# Side-chain requirements of a minibinder for a Natronoarchaeum DUF7344 protein

A histidine, the first of an adjacent pair on one helix, distinguished the binding site on the DUF7344 domain-containing protein from Natronoarchaeum. The site also took in a second helix and a proline-bearing loop. All structures and effects on binding described here were computed, and none has been checked by experiment.

Target sequence: MTQLSTDGLDLSPDQVYDVLGHPYRRHTLCVLHSRPGSVDLTELATAVSARCDEQTPVEVDDTERHTVLVELHHNHVPRLRSVGLVAYNPAESGAVELVGDIEPLLPTLRSEDDDLQQYRLD

Starting 73-residue minibinder: PSKELLEEVRRIMRELEEKYGNIYMEVYMDNEVFFFDRKTGRLLGVLELDSEEAEESIEEILEKMRRIIEANQ

Co-folded model of the target and the binder:
Amino acid sequence: MTQLSTDGLDLSPDQVYDVLGHPYRRHTLCVLHSRPGSVDLTELATAVSARCDEQTPVEVDDTERHTVLVELHHNHVPRLRSVGLVAYNPAESGAVELVGDIEPLLPTLRSEDDDLQQYRLD
Amino acid sequence: PSKELLEEVRRIMRELEEKYGNIYMEVYMDNEVFFFDRKTGRLLGVLELDSEEAEESIEEILEKMRRIIEANQ
């Protein structure tokens, strides 16, 4: 179980737990961190779905991508936006950009690629 | 939004799809219009139909739809 850290973040411990408490949010942050600039929500959904199912992006089917896209739009991206980690204005574009500093979270996010937070988070 | 307003929005969506052939639109959850590039499937934007701060007429909705579409021509 990776210990959560809030050192160097503008987030409360509760906000950190909320952010890291869902694989879609963890994978979103990883994808956005790995890519310059903004990421189209469609591409983000593909990348998040691929990470969740340990598939390549080419293997993600259209139905799964669509389901993930809608969930990112309605739930996960707004949660990340509400705590200042991403910018997303769907009236202007379908793209998401990392704007918060997630460096303190990166060790935890990388270990979560193995989906091993069984002892502290569900 | 009302059932009647949603019917008008769907009619306008089809008219705009005819006028702007590169755009595909769908209504989600009866309160949002998703705008996609027809060729690539890329999400271009989302318009919420039920803003707390706005009294929305069909004319105001149409103008907002046009802004999203024209930004992506």

Each trial introduced mutations into the best binder so far, called the template, and was compared with it.

## 1. E32D+G41A+L44F

Binder Glu32 hydrogen-bonded to the target's His73 and His74, the Gly41 backbone to its Thr42, and the Leu44 backbone to its Gly94. With E32D+G41A+L44F, predicted binding deteriorated. No reliable pose emerged. The shorter aspartate may have fallen short of the histidines, although the other mutations could equally have been responsible.

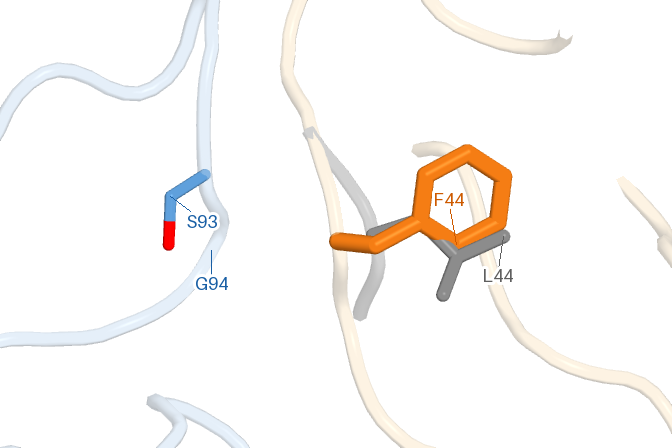
L44F beside target Ser93 and Gly94, with the old side chain gray, the new one orange and target residues blue. These views use one predicted model apiece and draw its polar contacts as dashes; the text goes by what most predictions agree on, which may be fewer bonds.

## 2. L44R+V46Y+I68V

Besides the backbone bond of Leu44, this trial involved binder Val46, which rested against the target's His73 and Pro90 and shared a backbone hydrogen bond with that proline. Binder Ile68 grazed target Ala91. The variant's computed affinity was lower than the template's. Its placement was uncertain, perhaps because tyrosine was too bulky for the valine's space.

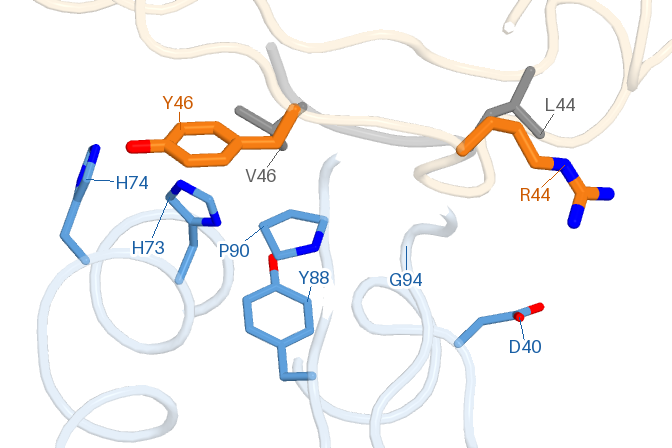
V46Y and L44R, superimposed on the earlier pose, with target His73, Pro90 and Gly94.

## 3. E32H+V46I

Binder Glu32 and Val46 both contacted the target's His73, one by hydrogen bonding and the other by packing. The E32H+V46I variant was predicted to lose affinity. It had no dependable binding mode. Removing the carboxylate or adding a carbon to the valine could each have disturbed the fit around the histidine.

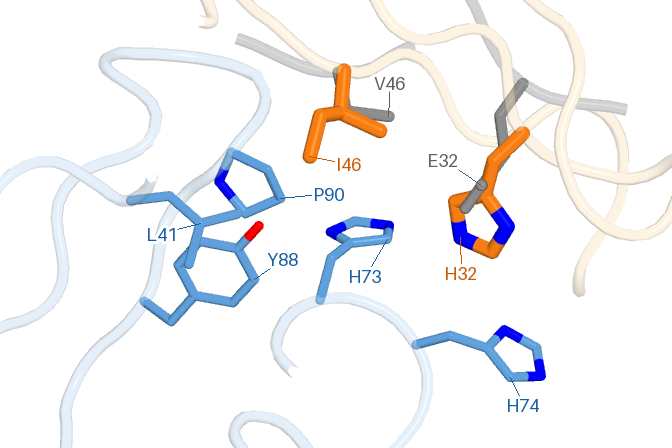
V46I and E32H near target His73, His74 and Pro90.

## 4. E32T+L43M

Binder Leu43 lay against the target's Leu41 and Gly94 and bonded through its backbone to Thr42, while Glu32 held the histidine pair. According to the model, making E32T+L43M would probably compromise binding. The complex could not be placed with confidence. Threonine lacks glutamate's reach and charge, and flexible methionine may have fitted less snugly than leucine.

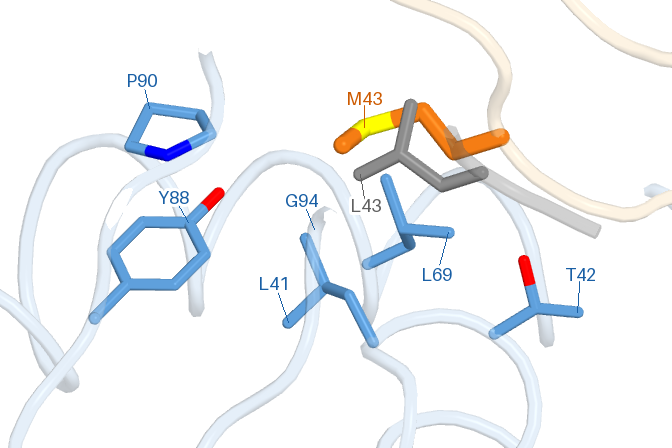
L43M among target Leu41, Thr42 and Gly94.

## 5. Y24R+F35I

Binder Tyr24 and Phe35, on the first and second strands, had no persistent contact with the target. By the model's reckoning, Y24R+F35I was a much stronger binder, and it became the template. Neither new residue engaged the target steadily. Elsewhere, binder Glu26 gained a hydrogen bond to target His66, and binder Arg42 lost its salt bridge to target Asp40. Replacing the two aromatics may have adjusted how the sheet presented its binding face, but the contacts did not establish this.

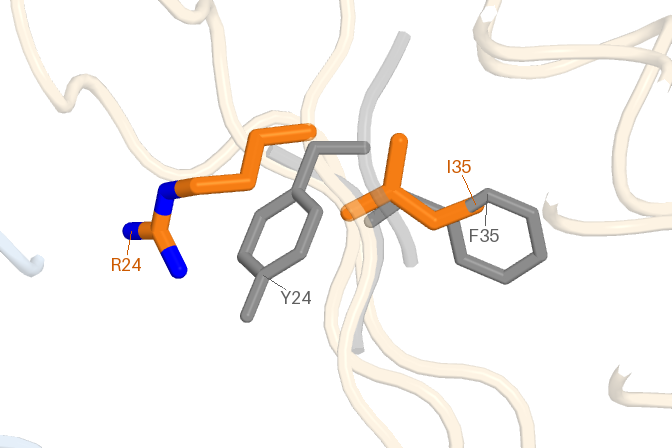
Y24R and F35I, with no target residue near enough to be drawn.

## 6. L16F+F34L

Binder Phe34 sat against the target's Leu69 and His73, whereas Leu16, in the first helix, made no lasting target contact. As a variant of the template, L16F+F34L was predicted to be a far weaker binder. No trustworthy pose remained. Leucine may have been a poor substitute for a flat ring against the histidine, or Phe16 may have strained the binder's fold.

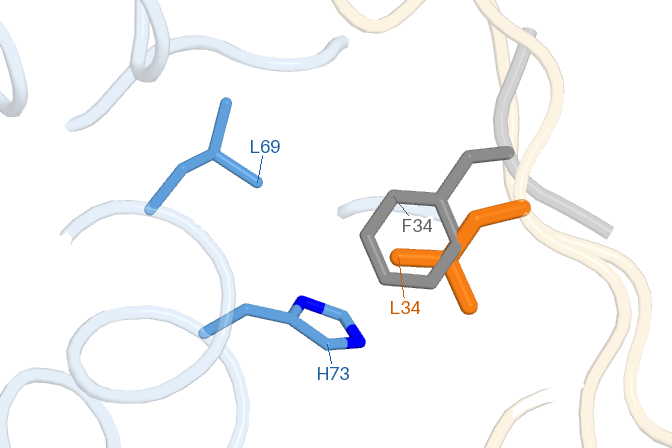
F34L opposite target Leu69 and His73.

## 7. F34Y+F36Q

Binder Phe36 brushed the target's Thr42 and Leu69, beside the patch covered by Phe34. With F34Y+F36Q, modelled binding deteriorated sharply. The binder's position was unresolved. Both mutations brought polar groups near the target's Leu69, where shedding their water would plausibly have been costly.

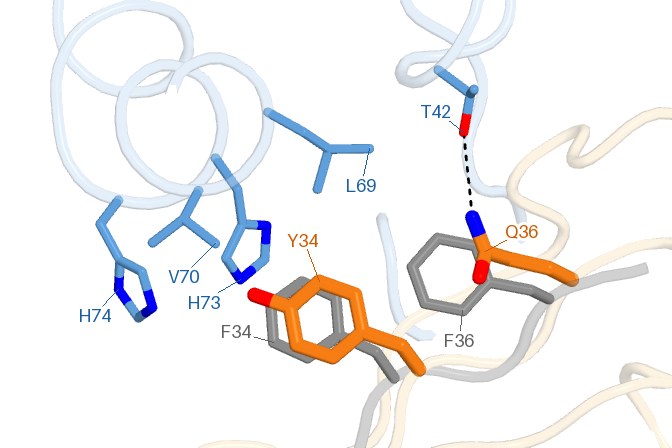
F34Y and F36Q near target Thr42, Leu69 and His73.

## 8. L43W+G45S+V46M

Binder Gly45 lightly touched the target's Pro90, Ser93 and Gly94, lying between Leu43 on target Leu41 and Val46 on target Pro90. The variant's predicted affinity was much lower than the template's. No credible complex formed in the model. All three side chains grew, which may have pushed this stretch away from its backbone partners.

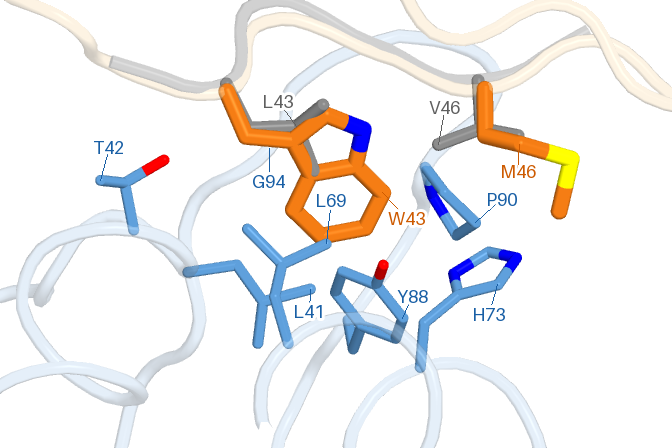
L43W and V46M, overlaid on the earlier pose, with target Leu41, His73, Pro90 and Gly94.

## 9. F36H+R42N+V46L

Binder Arg42 leaned on the target's Asp40, Phe36 skimmed its Thr42 and Leu69, and Val46 met its His73 and Pro90. The F36H+R42N+V46L variant lost a great deal of computed affinity. Its pose was indeterminate. Leucine branches farther from the backbone than valine and might have fitted poorly, though the two polar replacements confounded that reading.

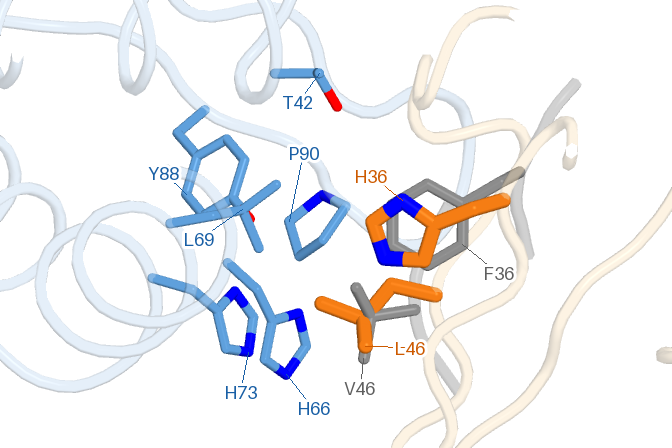
V46L and F36H with target Thr42, Leu69, His73 and Pro90.

## 10. E26L+G41N+L47K

Binder Glu26 touched and hydrogen-bonded to the target's His66, the Gly41 backbone bonded to its Thr42, and Leu47 just reached its Ala91. If E26L+G41N+L47K were made, the model indicated, binding would be severely compromised. No firm pose was obtained. A leucine side chain cannot hydrogen-bond to histidine, and the loop may also have needed glycine's conformational freedom.

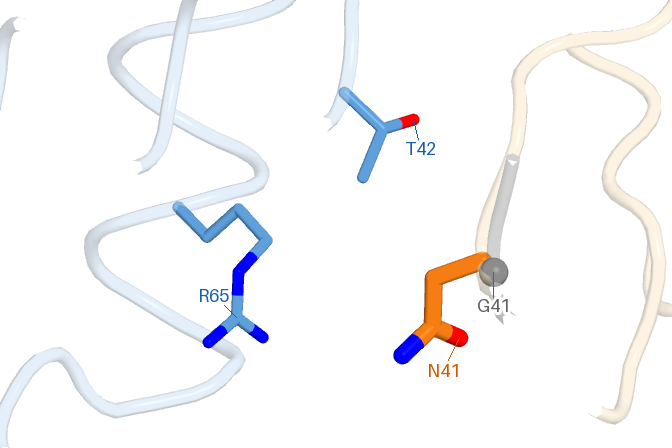
G41N near target Thr42 and Arg65.

## 11. Y28S+L47I

In this template, binder Tyr28 covered the target's Val70 and His74, and Leu47 was marginally in contact with its Ala91. By the model's reckoning, Y28S+L47I was a far weaker binder. Neither new residue held a steady contact, and binder Asp30 replaced Glu32 in packing against target His74. Loss of the broad tyrosine ring was the likelier cause, since serine could cover little of that surface.

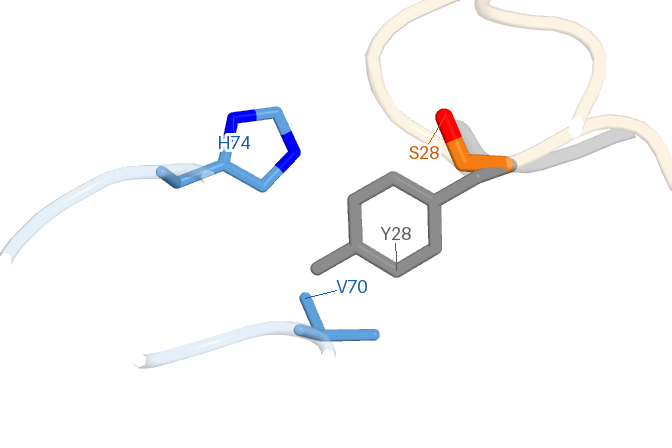
Y28S opposite target Val70 and His74.

## 12. R10K+M29G+R42L

Binder Arg42 still rested on the target's Asp40, without a salt bridge, while Arg10 and Met29 had no regular target contact. As a variant of the template, R10K+M29G+R42L was predicted to be a stronger binder, and it was carried forward.

Leu42 lay against both Asp40 and Glu43 of the target, while Lys10 and Gly29 made no steady contact. The backbone of binder Leu43 gained a hydrogen bond to target Asp40 and took over from Leu44 the bond to target Gly94. Leucine may have seated the loop better, making a positive charge unnecessary despite the acidic neighbours, but its contribution was not isolated.

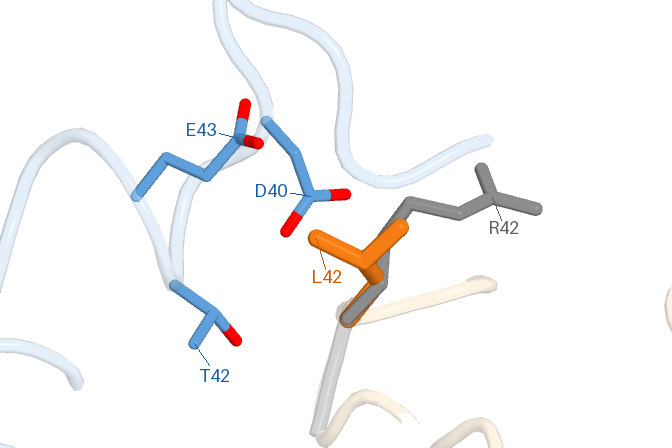
R42L beside target Asp40, Thr42 and Glu43.

## 13. E32Q+L47F

Binder Glu32 bonded to the target's His73 and His74 and also pressed against the latter, while Leu47 grazed its Ala91. With E32Q+L47F, predicted binding deteriorated greatly. Gln32 kept only the hydrogen bond to His74, Phe47 found no stable contact, and binder Glu26 stopped packing against target His66. Glutamine matches glutamate in length, so the result suggested that the carboxylate, with two accepting oxygens, was what bridged the histidines.

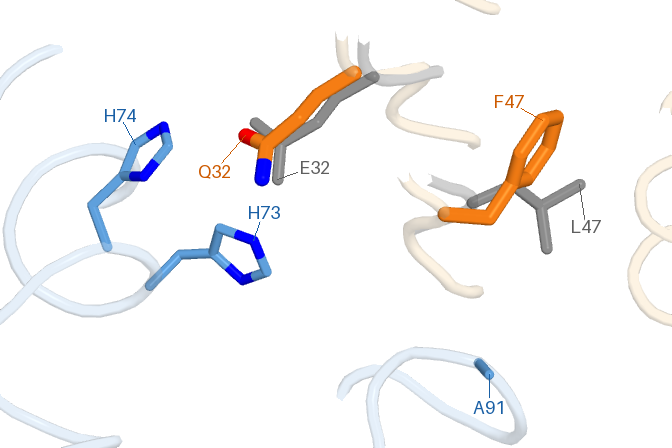
E32Q and L47F with target His73, His74 and Ala91.

## 14. E32F+L42V+V46L

Binder Glu32 spanned the target's histidine pair, Leu42 met its Asp40 and Glu43, and Val46 met its His73 and Pro90. The variant's affinity appeared, in the model, far lower than the template's. No convincing pose survived. Phenylalanine could not reproduce the glutamate's hydrogen bonds, and both aliphatic swaps altered the shape of packing residues.

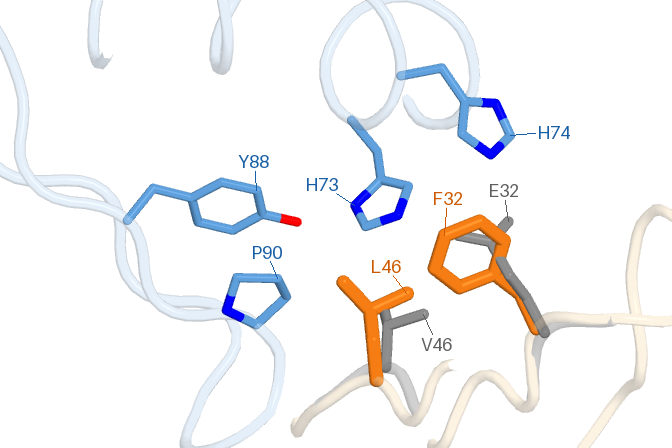
V46L and E32F, superimposed on the earlier pose, with target His73, His74 and Pro90.

## 15. L42F+L44Y

Binder Leu42 contacted the target's Asp40 and Glu43, while Leu44 only skirted its Glu92, Ser93 and Gly94. The L42F+L44Y variant lost predicted affinity. Phe42 retained the contact with Asp40 but not Glu43, and Tyr44 formed a backbone hydrogen bond with Gly94. That bond seemingly did not compensate for a poorer fit of the rigid ring at position 42.

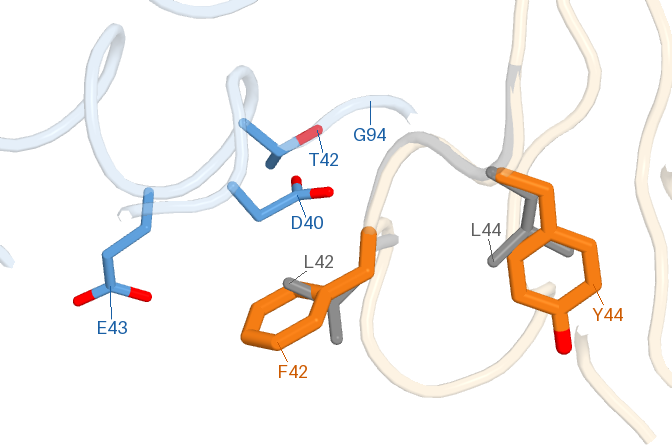
L42F and L44Y near target Asp40, Glu43 and Gly94.

## 16. L44Y+G45D

Binder Leu44 and Gly45 both ran lightly along the target loop containing Ser93 and Gly94. Making L44Y+G45D would, by prediction, badly compromise binding. The pose became uncertain. Because Tyr44 had been compatible with a defined pose in trial 15, suspicion fell on Asp45, which added bulk and negative charge near the target's Glu92.

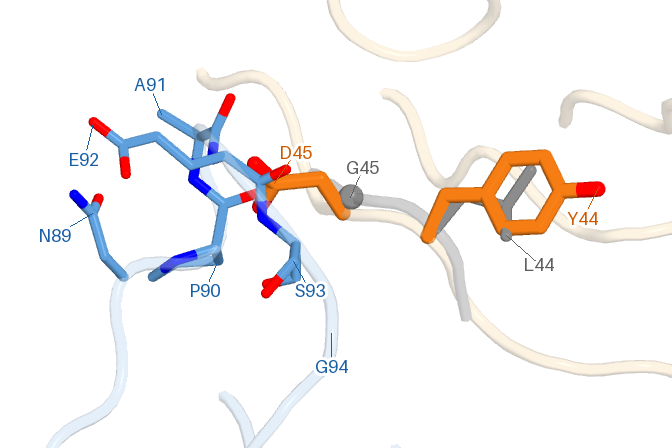
G45D and L44Y, overlaid on the earlier pose, along target residues Asn89 to Gly94.

## 17. G45E+I68T

Binder Gly45 made glancing contact with the target's Pro90, Ser93 and Gly94, as Ile68 did with its Ala91. By the model's reckoning, G45E+I68T was a much weaker binder. Glu45 settled against Ala91, Thr68 had no steady contact, and binder Glu26 no longer packed against target His66. A side chain at position 45 may have shifted the sheet, although polar Thr68 could also have loosened the binder's fold.

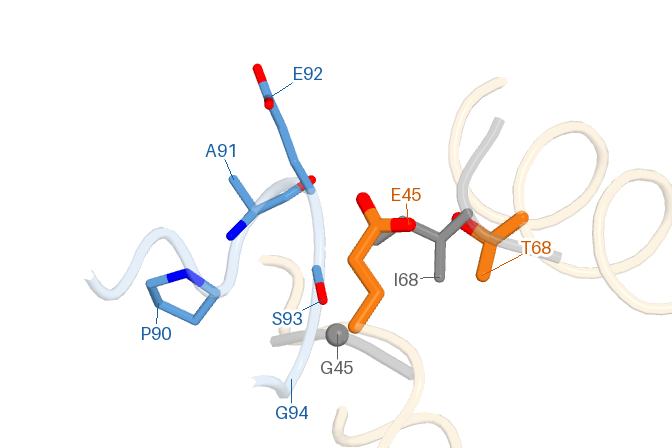
G45E and I68T beside target residues Pro90 to Gly94.

## 18. Y28S+F36Q+L42N

Binder Tyr28 covered the target's Val70 and His74, Phe36 brushed its Thr42 and Leu69, and Leu42 met its Asp40 and Glu43. As a variant of the template, Y28S+F36Q+L42N was a far weaker binder in the calculations. Ser28 again lacked steady contact, Asn42 reached only Asp40, and Gln36 kept the same light contacts. Binder Glu26 also lost its packing against target His66. Reduced surface coverage probably accounted for the decline.

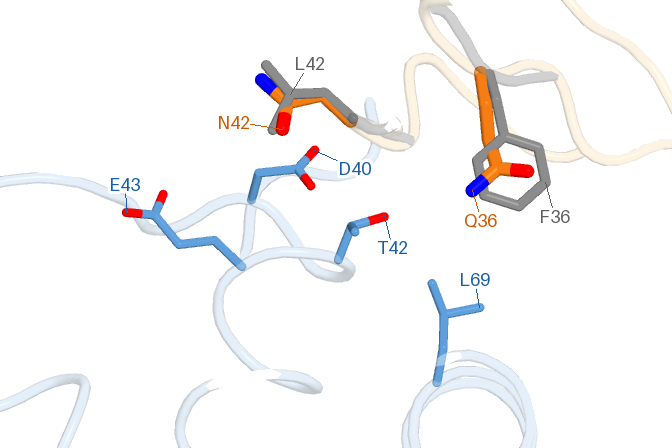
L42N and F36Q with target Asp40, Thr42, Glu43 and Leu69.

## The resulting design and the preferences of the site

The best design came from trial 12 and carried R10K+Y24R+M29G+F35I+R42L. Its interface was modelled with confidence, and it was predicted to bind far better than the starting design.

Final sequence: PSKELLEEVKRIMRELEEKYGNIRMEVYGDNEVFIFDRKTGLLLGVLELDSEEAEESIEEILEKMRRIIEANQ

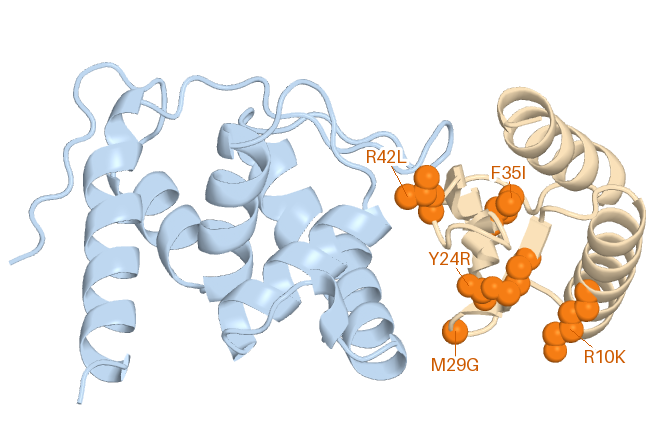
The final complex, with the target pale blue, the binder pale orange and side chains differing from the start as orange spheres.

Because every trial combined mutations, preferences at single positions remained inferences. Along the target's histidine-bearing helix, the predictions favored glutamate at binder position 32 to bridge His73 and His74, and another at 26 to bond to His66. They favored aromatic rings alongside, with binder Tyr28 over Val70 and His74 and binder Phe34 over Leu69 and His73.

Against the target's loops, the predictions favored compact residues and backbone hydrogen bonds. Binder Gly41 bonded to target Thr42, and Leu42 covered target Asp40 and Glu43. Binder Leu43 packed against target Leu41 while bonding to Asp40, Thr42 and Gly94, and Val46 fitted against target His73 and Pro90. Arg24 and Ile35, which lacked steady target contact, were favored as a pair.

The changes to avoid, on these predictions, were replacing either glutamate, removing the rings at 28 and 34 or adding polarity at 34, giving Gly41 or Gly45 a side chain, and exchanging Leu43 or enlarging Val46.